# Fitting a nanobody to a Uma2 family endonuclease

The target was a Uma2 family endonuclease from an Anaerolineae bacterium, possibly a single domain of it: MTVQQQLITAAQFWSMASLASDKQHELVKGELIEMPPPNRVNSILAAFLVYALRKHIEEAEIEGYVLGADGGYTLSEMDVRVPDVSFIFKSRLPNPADREAIIAPDIAVEVISPSETPRLVHEKTALYLQAGTSLVWNIYPEDKIVEVWTSGDSNTLRMQMLDSTHTLTGGIILPKFSVAIDLIFKQIIP

The starting binder was a 126-residue nanobody: QVQLVESGGGLVQAGGSLRLSCAASGRTDRIIVVGWFRQAPGKEREIVGAILTRIGDTYYADSVRGRVTISRDYAQNTVYLQMNSLKPEDTAVYYCAAAGPSDDDDITEESFYNYWGQGTQVTVSS

The predicted pose of the binder on its target:
Amino acid sequence: MTVQQQLITAAQFWSMASLASDKQHELVKGELIEMPPPNRVNSILAAFLVYALRKHIEEAEIEGYVLGADGGYTLSEMDVRVPDVSFIFKSRLPNPADREAIIAPDIAVEVISPSETPRLVHEKTALYLQAGTSLVWNIYPEDKIVEVWTSGDSNTLRMQMLDSTHTLTGGIILPKFSVAIDLIFKQIIP
Amino acid sequence: QVQLVESGGGLVQAGGSLRLSCAASGRTDRIIVVGWFRQAPGKEREIVGAILTRIGDTYYADSVRGRVTISRDYAQNTVYLQMNSLKPEDTAVYYCAAAGPSDDDDITEESFYNYWGQGTQVTVSS
Repeated sequence: MTVQQQLITAAQFWSMASLASDKQHELVKGELIEMPPPNRVNSILAAFLVYALRKHIEEAEIEGYVLGADGGYTLSEMDVRVPDVSFIFKSRLPNPADREAIIAPDIAVEVISPSETPRLVHEKTALYLQAGTSLVWNIYPEDKIVEVWTSGDSNTLRMQMLDSTHTLTGGIILPKFSVAIDLIFKQIIP
Repeated sequence: QVQLVESGGGLVQAGGSLRLSCAASGRTDRIIVVGWFRQAPGKEREIVGAILTRIGDTYYADSVRGRVTISRDYAQNTVYLQMNSLKPEDTAVYYCAAAGPSDDDDITEESFYNYWGQGTQVTVSS
């Protein structure tokens, strides 16, 4: 019999002993959610994007952090989310050890599994953008497409759907960053 | 909501220098680009230069290259336009403009910028 979970704050989330387990958790509108284990395809794509972002910021002498799939963000008092890859300028994160600080990455990257519904993907994307993320990249390995989400006018969202004929760019956030989408999906070709 | 206030304009002799300031207030955490524009009497408004606030990269129009420098004070949310070797043709109203996040990167276009200051007059006498 499963006891219904009480809503908790991000501060309570970070203090919980369950975070010491081998399972990843998120906090979604105060509800503690255990995340499924990541699959190997997602890990391959995430590792490549960490490399592409790290290479770029080193070459361009940009002071920023690139995080992998274990780096969580407190996006509100009731939300903690863990993107598969993220980028954040160092100037926005003066104390990276302060997990309770409410801060969103500048770029959030999600590798979307088939088990994720469109509604859940949309909710997470909207939360990043509302919390201050500038670009969200949703990567769909089965369809070989990338969605680039930004904020629009008056509480709207804008999305650009890209395929293997296009290049993923960093927009005004990383203006010289680019990677061919064909190259991204080549990482998982047997 | 972002408010921009320019200051530092005035009268200066040709060959002189002047520093303009653009102080930002409100939701300044969303500002990604600050641009300087100018409008001379009878002319269309044109870009002078811009700074990408996160990385510090700058752009300068050819007409002012080598004579101006854009910098920022992170602590005061202020962007400066230092102008040297001023010429009478630099006489104009100078505007500060700011933009938030965008998938567009055409920083030379006025339509890229969401917020504008009221302008400050610079007059260069011969």

Numbering runs sequentially along each chain, without an antibody scheme. All the structures and changes in binding here were predicted, and none was measured.

The site was largely hydrophobic. The binder's I32 and V33, in CDR1, lay against the target's loop at I172, with I32 also reaching I173. In CDR2, R54 sat by the target's F89, R92 and D106, while I55 covered I62, F89 and P175. From CDR3, P101 rested on the target's S134 and F112 on I172. Each candidate was compared with the reference, meaning the best design so far.

## CDR2 beside the target's F89

R54→N probably left the binder holding the target far less tightly. The binder's arginine had packed against the target's F89 and R92 and formed a salt bridge with its D106, despite the like charge on R92. With asparagine, the complex could not be modelled reliably. A short, neutral side chain plausibly lacked both the reach and the charge for this spot.

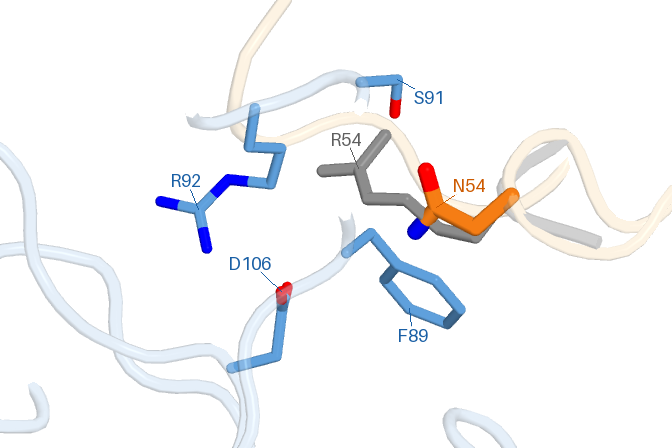
R54→N beside the target's F89, S91, R92 and D106, with the old side chain in gray, the new one in orange and target residues in blue. Each close-up shows one of several predicted models, with close polar atoms joined by dashes; the text counts only contacts that most of the models share.

The binder with R54→M was also expected to bind far less avidly than the reference, and again no trustworthy pose emerged. Methionine keeps much of arginine's length and greasy stem, which suggested that the charged, hydrogen-bonding tip mattered too. R54 stayed.

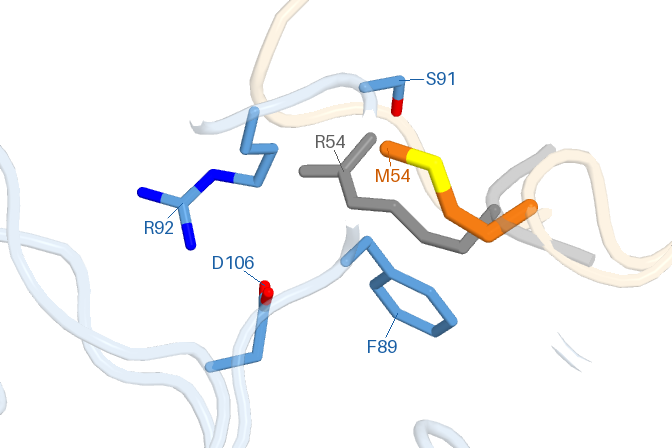
R54→M beside the target's F89, S91, R92 and D106.

## The acidic stretch of CDR3

The predicted effect of D104→N was to leave binding about as it was. The aspartate had only grazed the target's I172, and the asparagine found no lasting partner, so charge here seemed to matter little. The binder's L52 picked up packing against the target's P175, but the reference was unchanged.

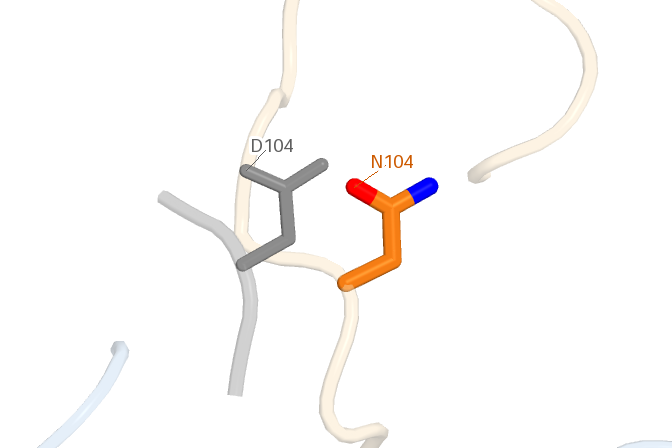
D104→N, with no target residue near enough to draw.

With D103→A, predicted recognition of the target improved. The aspartate had just brushed the target's T150, whereas alanine sat lightly among L135, V148, T150, Q160, T169 and G171. The binder's neighboring S102 gained a backbone-to-backbone hydrogen bond with the target's I172, and L52 packed on P175. Removing a charge from these partly hydrophobic surroundings may have let the loop settle closer. This candidate became the reference.

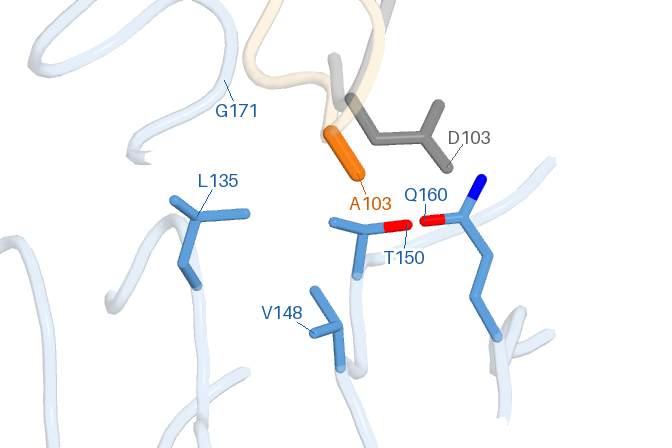
D103→A among the target's L135, V148, T150, Q160 and G171.

## Around the target's I172 and P175

L52→F probably made binding much less tight. The binder's leucine, in CDR2, had rested on the target's I172 and P175, but the phenylalanine version could not be placed with confidence. The larger ring may have been hard to accommodate among the neighbors it had in this design, and it was set aside.

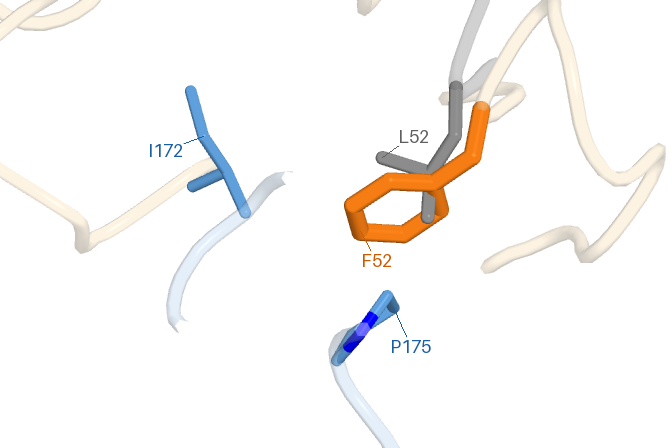
L52→F beside the target's I172 and P175.

The candidate combining V33→I, L52→Q and A103→K was expected to bind less avidly than the reference. I33 still packed on the target's I172, but Q52 traded hydrophobic contact with I172 and P175 for a hydrogen bond to the I172 backbone. K103 formed a salt bridge with the target's D153, the binder shifted, and S102 lost its backbone bond. The new polar contacts apparently did not repay those losses, though no single substitution could be blamed. None was kept.

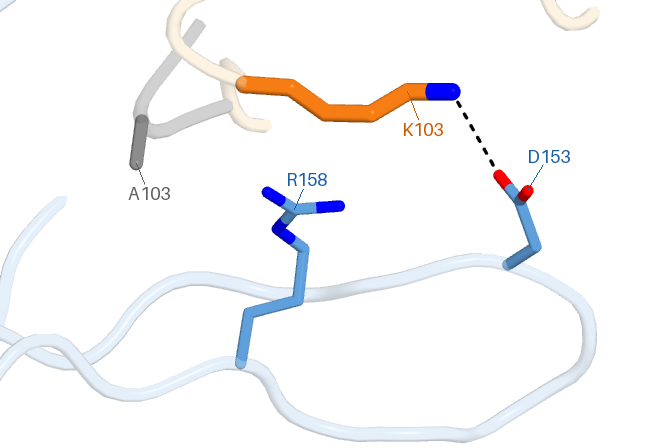
A103→K near the target's D153 and R158, with the old binder laid onto the new pose.

What I32→F, L52→F and D106→S together did to predicted binding was strengthen it. F32 kept the packing on the target's I172 and I173, and F52 kept that on I172 and P175. The binder's residue 106, in CDR3, made no sustained contact before or after, while its D57 gained a salt bridge with the target's K176.

Aromatic rings can cover more of a hydrophobic patch, but L52→F alone had fared very poorly, so its effect evidently depended on its companions. The contacts did not reveal how. All three substitutions entered the new reference.

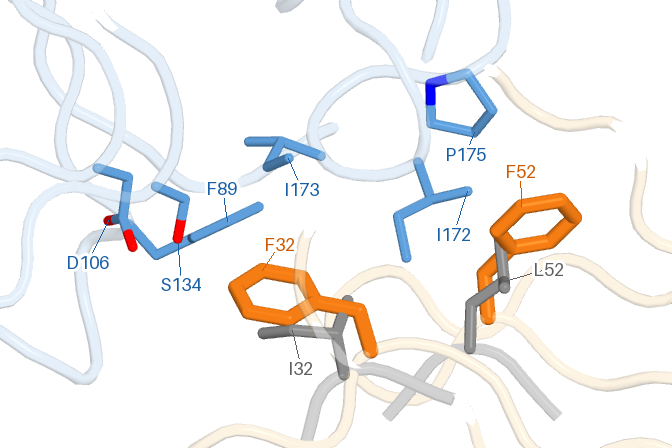
I32→F and L52→F with the target's F89, D106, S134, I172, I173 and P175.

## CDR1 at the target's G132

With R30→V, modelled recognition deteriorated. The binder's arginine had hydrogen-bonded to the backbone of the target's G132 and to S134, while valine made no regular contact at all. This polar edge of the site appeared to need a long hydrogen-bond donor, and R30 was retained.

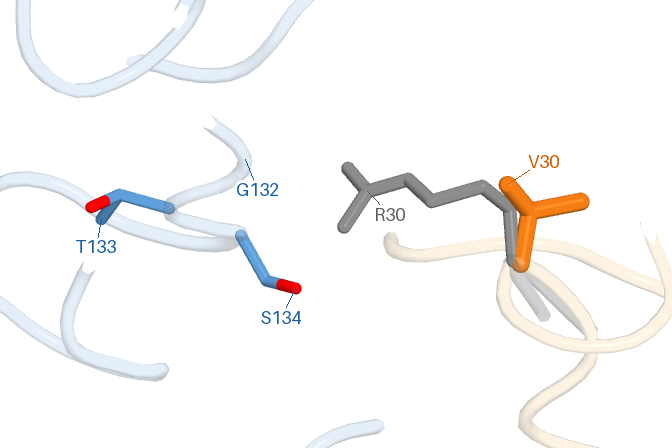
R30→V near the target's G132, T133 and S134.

## The CDR3 backbone along I172

The pair A99→F and S102→P probably left the binder far less tightly bound. A99 had no stable target contact, but S102 had supplied the backbone bond to the target's I172. The candidate gave no dependable pose and was dropped. Proline could have disrupted that backbone pairing, or the bulky phenylalanine could have distorted CDR3.

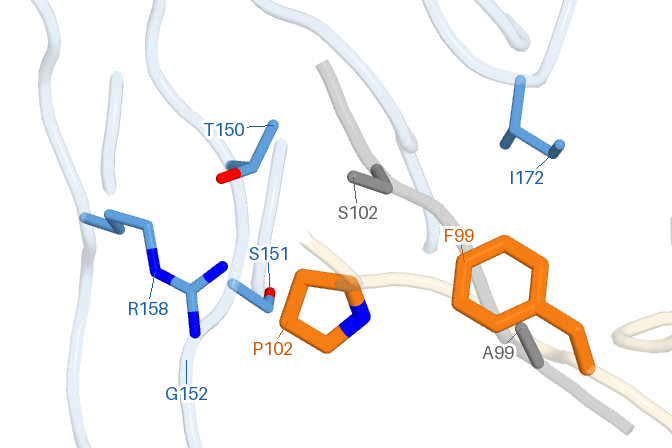
S102→P and A99→F with the target's T150, S151, G152, R158 and I172.

The binder with S102→R alone was expected to bind much less avidly than the reference, and its pose was likewise uncertain. Although serine's bond to the target's I172 ran through the backbone, the side chain evidently mattered. Arginine may have been too large for so close an approach, so serine stayed.

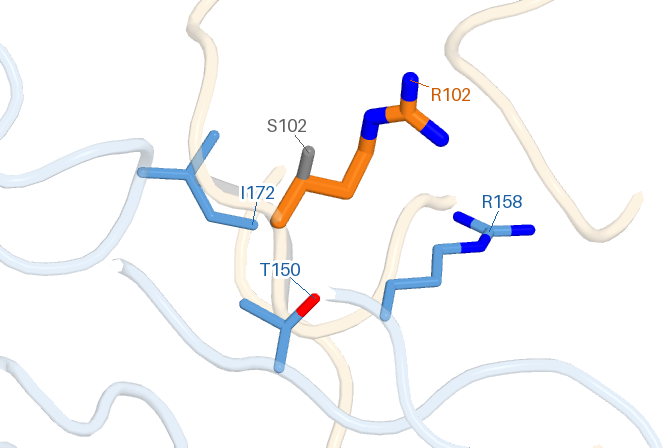
S102→R near the target's T150, R158 and I172.

The combined effect of F32→L, A99→P and S102→G was a large predicted weakening. L32 still packed on the target's I172 and I173, and P99 stayed out of steady contact. G102, however, left I172 and hydrogen-bonded through its backbone to the target's S151 and R158.

In the shifted pose, the binder's R54 bonded to S91 and packed on R92, and its D104 paired with R158. Meanwhile R30 lost its bond to the target's G132, F52 came off I172 and P101 came off S134. A flexible glycine and a rigid proline may have reshaped CDR3, though their effects could not be separated. The reference stood.

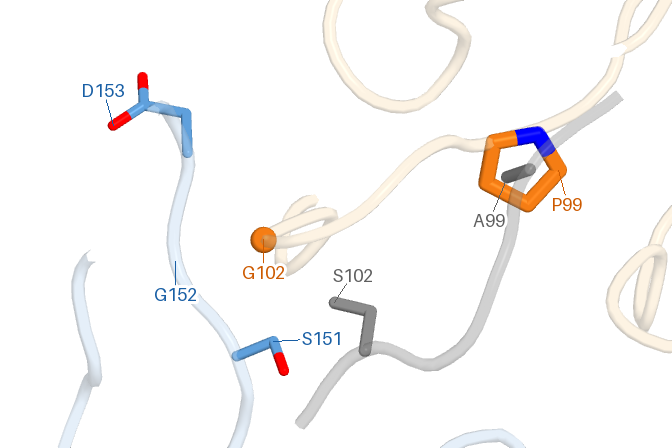
S102→G and A99→P near the target's S151, G152 and D153, with the old binder laid onto the new pose.

## The target's loop from T169 to K176

When V33→L and D105→E were made together, predicted recognition improved. L33 touched the target's I172 more lightly than valine had. D105 had only skimmed the target's G171, I172 and P175, whereas E105 packed on G171 and hydrogen-bonded to the K176 backbone. The binder's D57 lost its salt bridge with K176. Glutamate's extra reach was a plausible source of the gain, but neither substitution was tested alone. Both were carried forward.

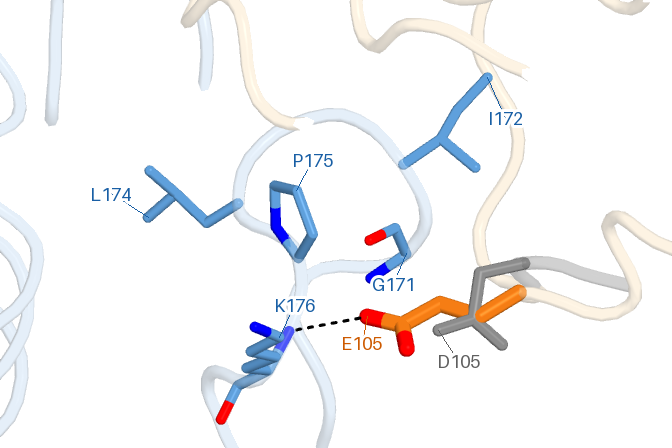
D105→E beside the target's G171, I172, L174, P175 and K176.

S102→P, this time by itself, probably loosened binding greatly. The serine had both packed on the target's I172 and bonded to its backbone, and with proline no credible pose was found. Proline restricts the backbone and has no amide hydrogen to donate, either of which could have spoiled the pairing. Serine was kept.

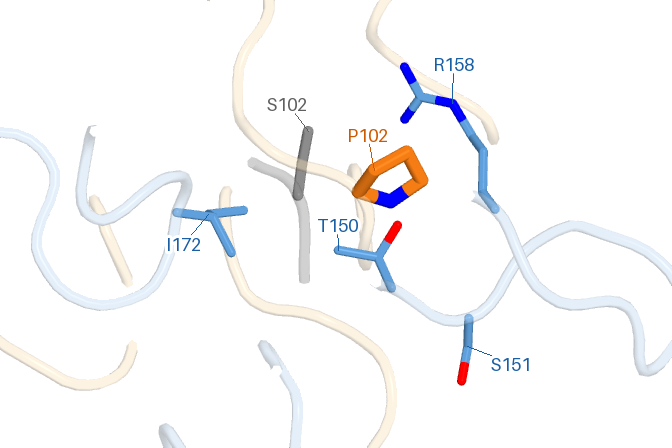
S102→P near the target's T150, S151, R158 and I172.

The binder with A103→I was expected to bind less avidly than the reference. By now the alanine's backbone was hydrogen-bonding to the target's T169. Isoleucine packed against V148 and Q160 but gave up that bond. Its branched side chain may have held the loop away, so A103 remained.

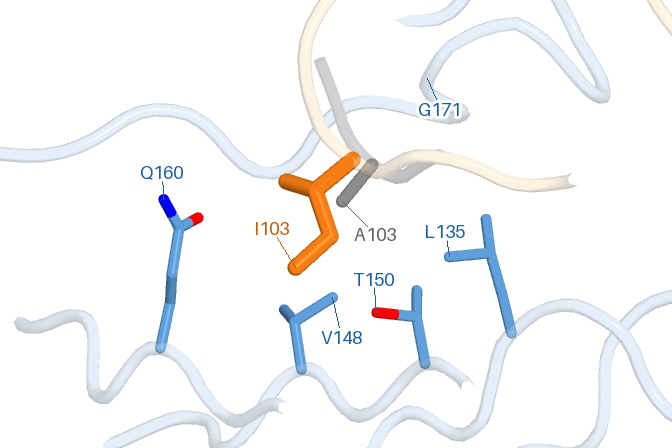
A103→I among the target's L135, V148, T150, Q160 and G171.

What D57→E did to modelled binding was leave it essentially unchanged. The CDR2 aspartate had made only glancing contact with the target's K176, and the longer glutamate formed a salt bridge with it. Such pairs often gain little at a protein surface, where water competes for both charges. The substitution was not adopted.

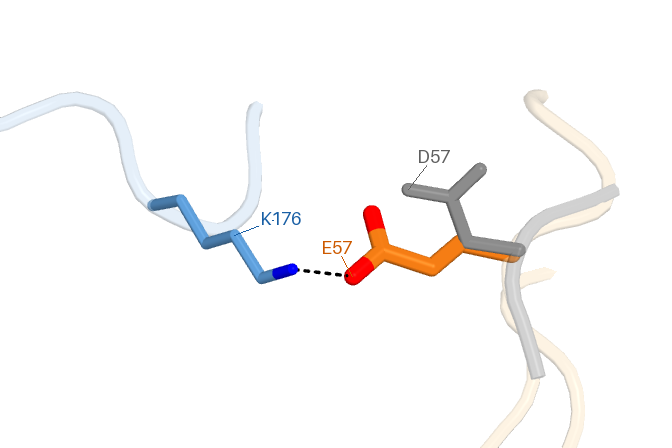
D57→E beside the target's K176.

## CDR1 and CDR3 across the site

With R30→H, L33→T and A103→T, predicted recognition deteriorated sharply. The original residues had bonded to the target's G132 backbone, brushed I172 and bonded to T169, respectively. No convincing pose remained to show what replaced those contacts. A shorter residue at 30 and a larger one at 103 both echoed earlier losses, but the cause could not be isolated, and the candidate was discarded.

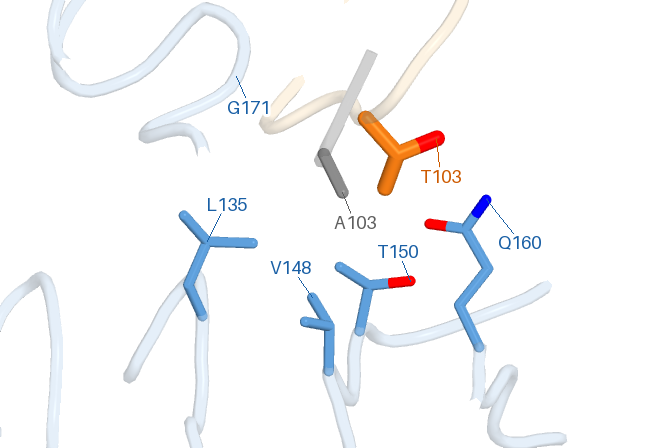
A103→T among the target's L135, V148, T150, Q160 and G171, with the variant laid onto the earlier design's pose.

F112→L probably left the binder holding the target more tightly. The phenylalanine had packed on the target's I172, which leucine only just touched. The binder's E105 gained packing on T169, while the hydrogen bonds from A103 to T169 and from E105 to the K176 backbone disappeared. A smaller residue may have eased crowding around I172, but the contacts did not clearly explain the gain. This candidate became the reference.

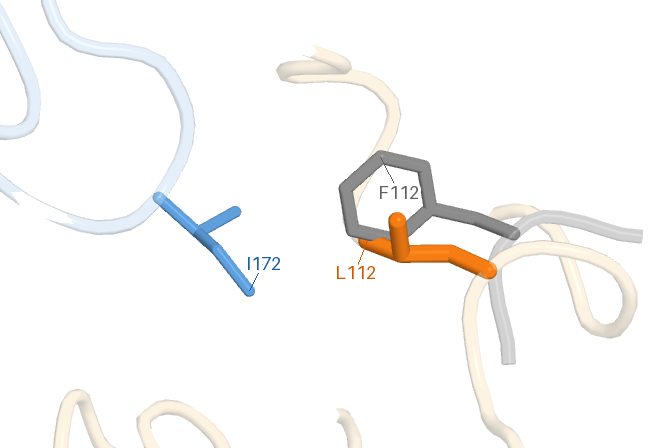
F112→L beside the target's I172.

## What this target wants from a binder

The best design carried I32→F, V33→L, L52→F, D103→A, D105→E, D106→S and F112→L. It had a confidently modelled interface and was predicted to bind far better than the starting nanobody.

Its sequence was: QVQLVESGGGLVQAGGSLRLSCAASGRTDRIFLVGWFRQAPGKEREIVGAIFTRIGDTYYADSVRGRVTISRDYAQNTVYLQMNSLKPEDTAVYYCAAAGPSADESITEESLYNYWGQGTQVTVSS

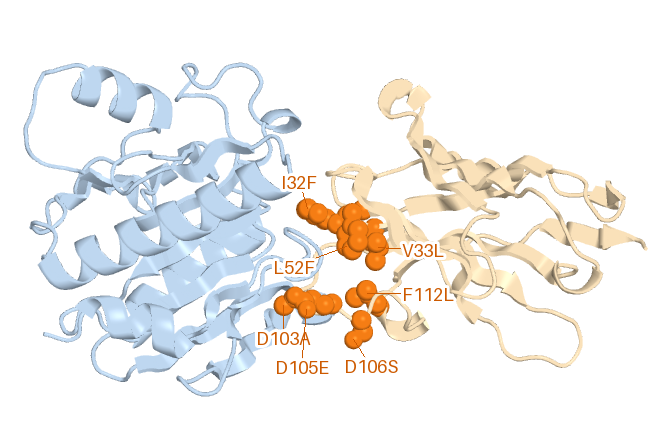
The whole final complex, with the target in pale blue, the binder in pale orange and side chains that differ from the start as orange spheres.

The predictions favored a hydrophobic cover over the target's I172, I173 and P175, supplied by the binder's F32, L33 and F52. I55, never varied, extended it to the target's I62 and F89. The two phenylalanines were favored only as part of a combination with S106, and at binder position 112 leucine beat the larger ring.

In CDR3, they favored serine at 102, paired backbone to backbone with the target's I172, and a small, uncharged alanine at 103. P101 rested on the target's S134, and the long E105 ended up packing on T169 and G171 and hydrogen-bonding to T169. At the edges, they favored arginine at binder position 30, reaching the target's G132 backbone, and at 54, lying on F89, even though the salt bridge from R54 was absent in the final model.

The predictions argued against replacing either arginine, putting proline or a large residue at 102, or adding bulk at 103. New salt bridges did not by themselves bring better predicted binding, and the candidates that shifted the binder and broke its backbone pairing with the target's I172 fared worse.